Scientist: A glutamine on one of the target's helices sits amid the nanobody's CDR2 residues, hydrogen bonding to both side chain and backbone. The target is a CobB/CobQ-like glutamine amidotransferase domain-containing protein from Alphaproteobacteria, with this sequence: MIFLPGGYPELHAAKLSAATTFRASMQAAAAKGVQIYGECGGYMTLGNTLTDADGVSHKMLGLLPLDTSFAKRKLHLGYRTVTAASGPFIGKYAAHEFHYATTTAAKGTPLFAATDAEGNSLGTFGLINGTTCGSFAHLIEML

The starting nanobody, numbered sequentially rather than by an antibody scheme, is: QVQLVESGGGLVQPGRSLRLSCAASGYDLSIFIVAWYRQAPGKQRELVASIAINGITYYADSVKGRFTISRDNGKNTVYLQMNSLKPEDTAVYYCNVLGNGYWGQGTQVTVSS

Colleague: That glutamine is the target's Gln27. All structures and binding effects here are computed, not measured. Each trial is compared with the parent, the best design so far.

Scientist: Take I56F in CDR2. The binder's Ile56 rests against the target's Arg23, and its backbone hydrogen bonds to Gln27. What happens?

Colleague: Predicted binding is stronger, so Phe56 stays. It keeps those contacts and also reaches the target's Lys59. An aromatic ring probably suits the long hydrocarbon stems and positive tips of arginine and lysine.

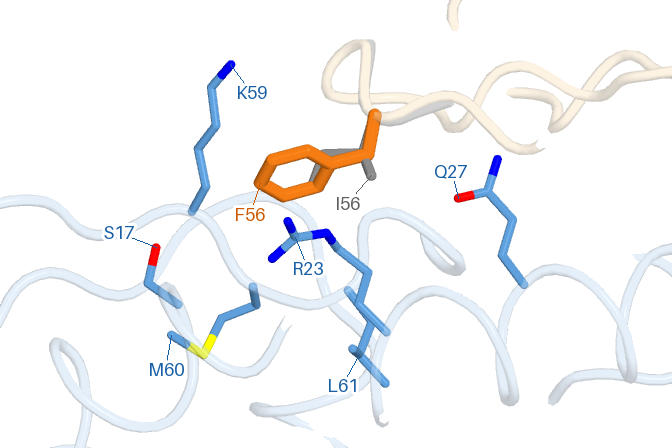
I56F is shown near Arg23, Gln27 and Lys59, with the old side chain gray, the new one orange and target residues blue. Here and below, any dashes link polar atoms that lie close in one sampled model; a bond that most other predictions lack is treated as absent in the text.

Scientist: What about G55D/L98G? Gly55 in CDR2 has no steady target contact, while Leu98 in CDR3 leans on the target's Ala30 and Ala31.

Colleague: The pair comes out ahead in the prediction, and both are carried forward. Asp55 makes no steady contact either, and Gly98 only grazes Ala30, Gly130 and Thr131. Elsewhere, the binder's Phe32 meets Asn129, and Ile33 shifts from Leu63 to Gln27. Removing bulk may let the binder settle differently, but neither mutation is tested alone.

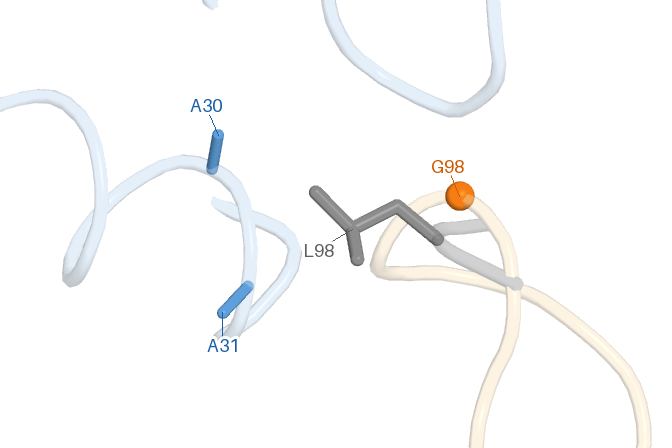
L98G is shown beside the target's Ala30 and Ala31.

Scientist: And F56R/G98L? Phe56 lies against Arg23 and Lys59, and Gly98 skims the target.

Colleague: Predicted affinity is far lower. Arg56 adds hydrogen bonds to the target's Ser17 and Met60, but brings positive charge close to Arg23. Leu98 returns to Ala30 and Ala31, and the binder's Gly99 loses a backbone hydrogen bond to Gly33. Repulsion, restored bulk or both could be responsible.

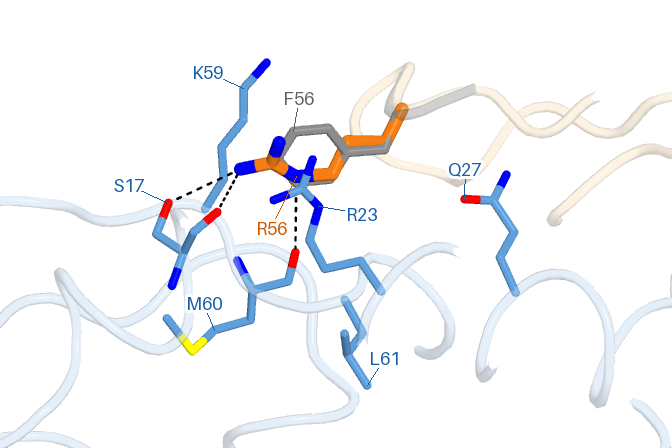
F56R is shown with the target's Ser17, Arg23, Lys59 and Met60.

Scientist: How does S50E/F56I fare? Ser50 in CDR2 hydrogen bonds to Gln27 through side chain and backbone, and Phe56 spans Arg23 and Lys59.

Colleague: It falls far behind, and the prediction finds no reliable binding arrangement, so there are no new contacts to read. A long, charged glutamate may not fit where serine meets Gln27, though the favorable ring at 56 goes too.

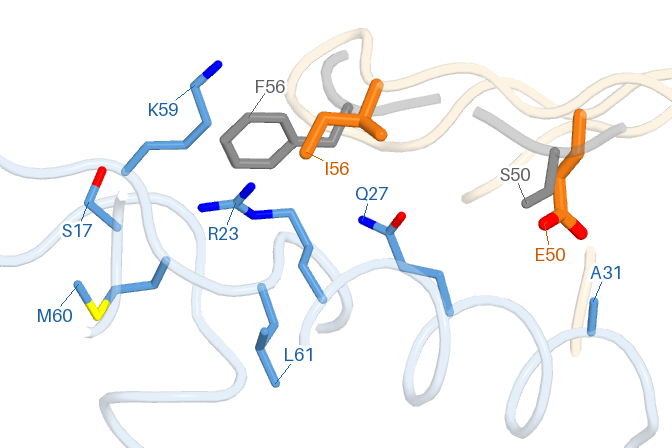
S50E/F56I is shown with the target's Arg23, Gln27, Ala31 and Lys59.

Scientist: Consider A52S/D55G. Ala52 in CDR2 touches the target's Gly62, and Asp55 has no lasting partner.

Colleague: Predicted binding is about the same, so the parent stands. Ser52 still touches Gly62, although the binder's Asn54 no longer does, and Gly55 makes no steady contact. Unless the effects cancel, 52 accepts either small residue and Asp55 contributes little.

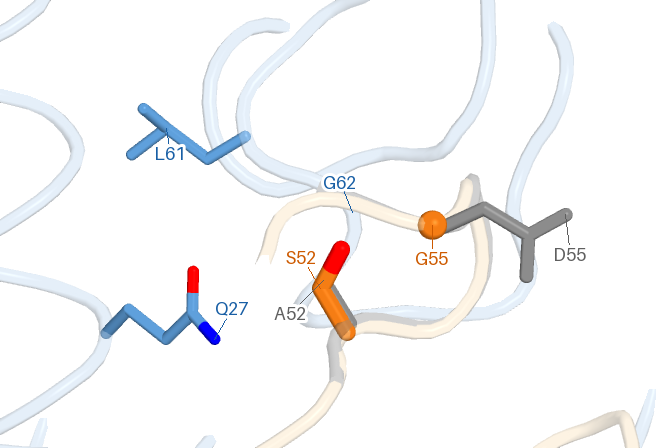
A52S/D55G is shown with the target's Gln27, Leu61 and Gly62.

Scientist: What does Y58F do? Tyr58 in CDR2 covers Ala24, Gln27 and Ala28 on the target's helix.

Colleague: The modelled interaction is essentially unchanged, and the parent is kept. Phe58 holds Gln27 and Ala28 but loses Ala24. The hydroxyl seems dispensable on this largely nonpolar patch.

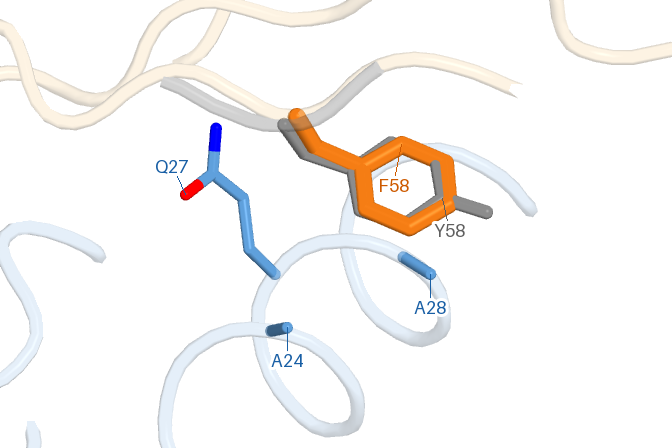
Y58F is shown against the target's Ala24, Gln27 and Ala28.

Scientist: And N54D? Asn54 in CDR2 touches Lys59 and Gly62, with hydrogen bonds to Lys59 and the backbone of Met60.

Colleague: That is predicted to weaken binding greatly. Asp54 gains a salt bridge to Arg23 but loses those hydrogen bonds, while Phe56 slides from Lys59 toward the target's Thr20 and Ala24. Asparagine's amide can donate a hydrogen bond to a backbone carbonyl and aspartate cannot, which plausibly outweighs the new charge pair.

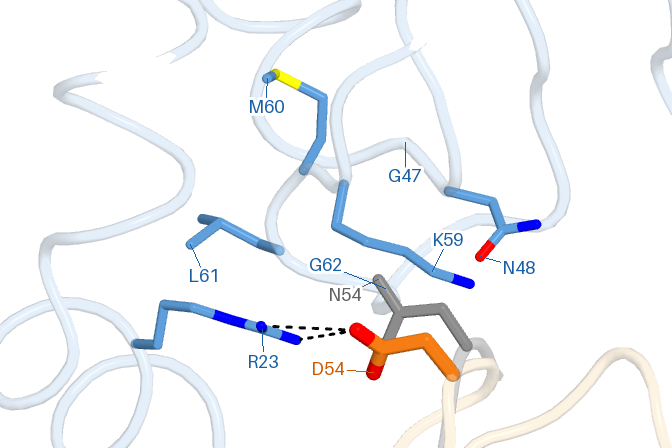
N54D is shown with the target's Arg23, Asn48, Lys59, Met60 and Gly62.

Scientist: What about Y58W, replacing the tyrosine over Ala24, Gln27 and Ala28?

Colleague: The modelled interaction gets stronger, and Trp58 joins the parent. It touches the same residues, so its broader ring probably covers the flat, alanine-rich surface more fully. The bond between the binder's Gly99 and the target's Gly33 disappears, suggesting it is not essential.

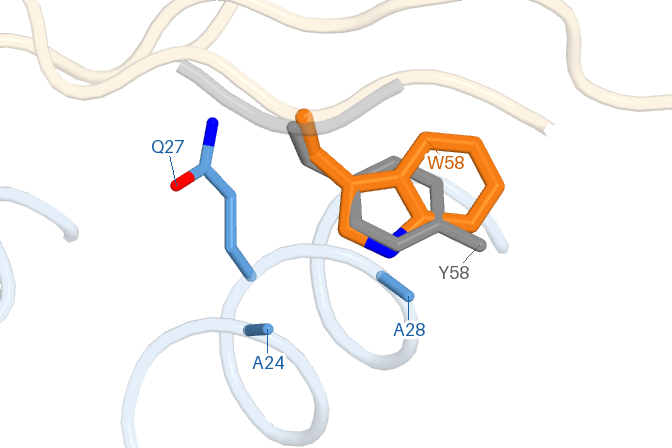
Y58W is shown against the target's Ala24, Gln27 and Ala28.

Scientist: How about I51Y? Ile51 in CDR2 only brushes Gln27.

Colleague: Predicted affinity holds level, so it is not adopted. Tyr51 is just as marginal a contact, and the binder's Ile33 loses touch with Ala31. The side chain at 51 probably does little directly at the interface.

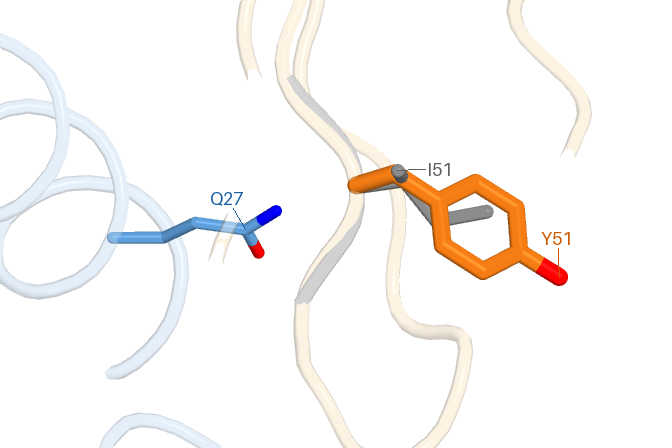
I51Y is shown near the target's Gln27.

Scientist: And F56M, replacing the ring against Arg23 and Lys59?

Colleague: Predicted binding is much weaker. Met56 keeps Arg23 and the backbone bond to Gln27 but misses Lys59, as isoleucine does. Being hydrophobic is apparently not enough, and a broad, rigid face seems to matter.

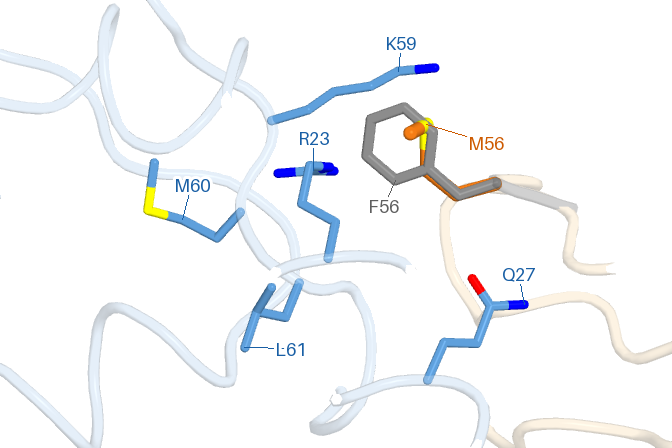
F56M is shown with the target's Arg23, Gln27 and Lys59.

Scientist: Take I33L/I51Y. Ile33 in CDR1 sits against Gln27 and Ala31, and Ile51 is on the fringe of Gln27.

Colleague: This comes out ahead in the prediction, and both enter the parent. Since I51Y alone makes no difference, the gain points to Leu33, at least alongside Tyr51. The contacts are unchanged and do not explain it, though leucine's different branching may fit the helix better.

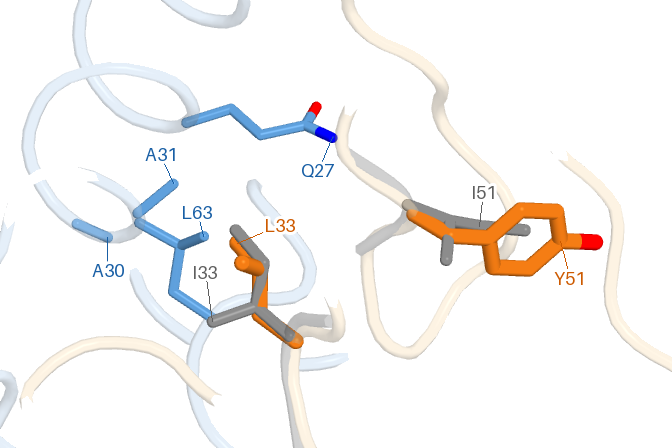
I33L/I51Y is shown with the target's Gln27, Ala30, Ala31 and Leu63.

Scientist: What of N54Q? In this parent, Asn54 hydrogen bonds to Lys59 and the backbones of Asn48 and Met60, and touches Gly62.

Colleague: The modelled interaction gets far weaker. Gln54 bonds to Asn48 but loses the bonds to Met60 and Lys59. The binder's Ala52 also leaves Gly62, and Ile53 leaves Leu63. The extra methylene probably pushes the loops apart, so length appears to matter as well as the amide.

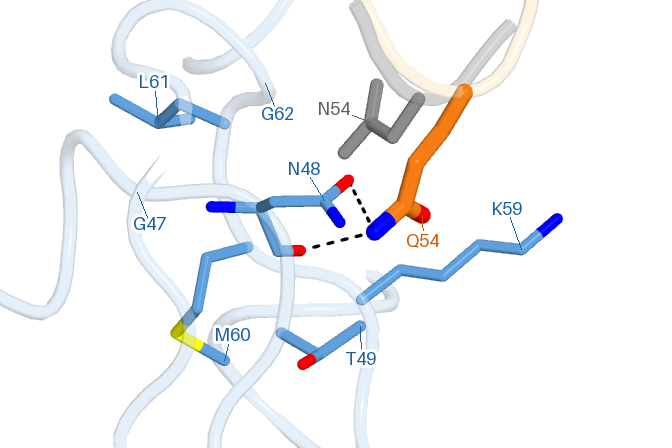
N54Q is shown with the target's Asn48, Lys59, Met60 and Gly62.

Scientist: And I31T? Ile31 in CDR1 contacts the target's Pro65 and Lys107, and its backbone bonds to Asn129.

Colleague: There is no real change in predicted binding, and the parent remains. Thr31 preserves all those contacts, perhaps because it branches like isoleucine and the hydrogen bond needs only backbone.

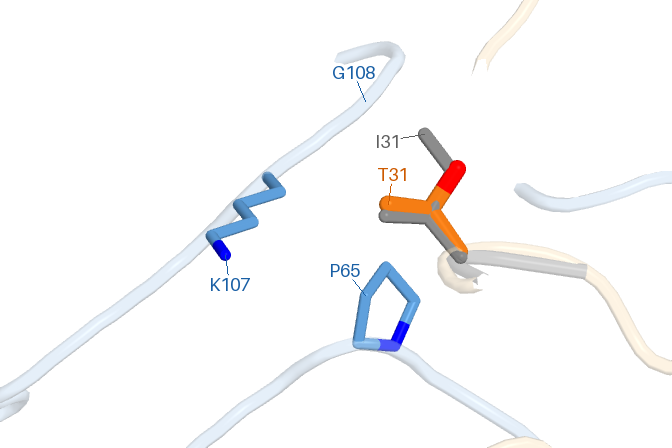
I31T is shown beside the target's Pro65, Lys107 and Gly108.

Scientist: What happens with F56G/W58Y? Phe56 meets Arg23 and Lys59, while Trp58 covers Ala24, Gln27 and Ala28.

Colleague: Predicted affinity is much lower. Gly56 retains only the backbone bond to Gln27, while Tyr58 touches the same residues as tryptophan. Both mutations remove aromatic surface that earlier trials favor, so both probably contribute.

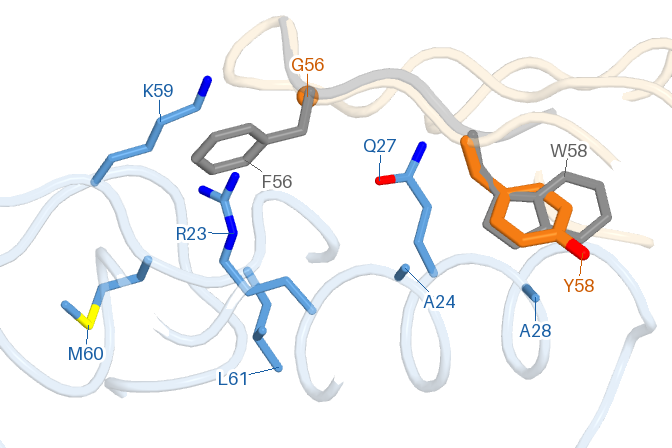
F56G/W58Y is shown with the target's Arg23, Ala24, Gln27, Ala28 and Lys59.

Scientist: And Y51R, where Tyr51 scarcely reaches Gln27?

Colleague: It comes out behind in the prediction. Arg51 hardly reaches Gln27 either, but Leu33 loses its contact there, and the binder's Tyr37 gains a bond to the backbone of the target's Lys32. The effect looks indirect, perhaps because a charge unsettles a position that accepts isoleucine or tyrosine.

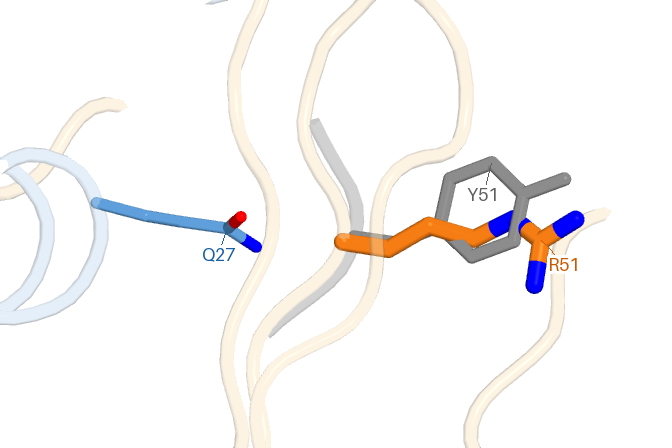
Y51R is shown near the target's Gln27.

Scientist: Which design is best overall?

Colleague: The one carrying I33L/I51Y/G55D/I56F/Y58W/L98G. Its interface is confidently modelled, and its predicted binding is far stronger than the starting design's. Its sequence is: QVQLVESGGGLVQPGRSLRLSCAASGYDLSIFLVAWYRQAPGKQRELVASYAINDFTWYADSVKGRFTISRDNGKNTVYLQMNSLKPEDTAVYYCNVGGNGYWGQGTQVTVSS

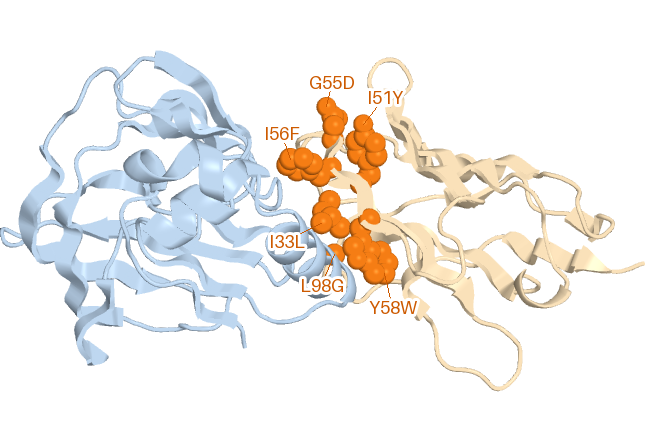
The final complex is shown with the target pale blue, the binder pale orange and side chains that differ from the start as orange spheres.

Scientist: So what does this target want from a binder?

Colleague: The predictions favor an interface centered on CDR2, with Phe56 across the target's Arg23 and Lys59, Trp58 over Ala24, Gln27 and Ala28, and the short amide of Asn54 bonding to the backbones of Asn48 and Met60. Small, polar Ser50 engages Gln27, and Leu33 fits against Gln27 and Ala31. Ile53 along the target's Gly62 to Pro65, and framework residues Tyr37 and Leu47 near Ala31, also make contact but are untested.

Positions 31, 52 and 55 appear to tolerate the alternatives tried. The predictions disfavor aspartate or glutamine at 54, losing the ring at 56, and arginine at 51. On evidence from paired mutations only, they also argue against glutamate at 50, positive charge beside Arg23 and bulk at 98.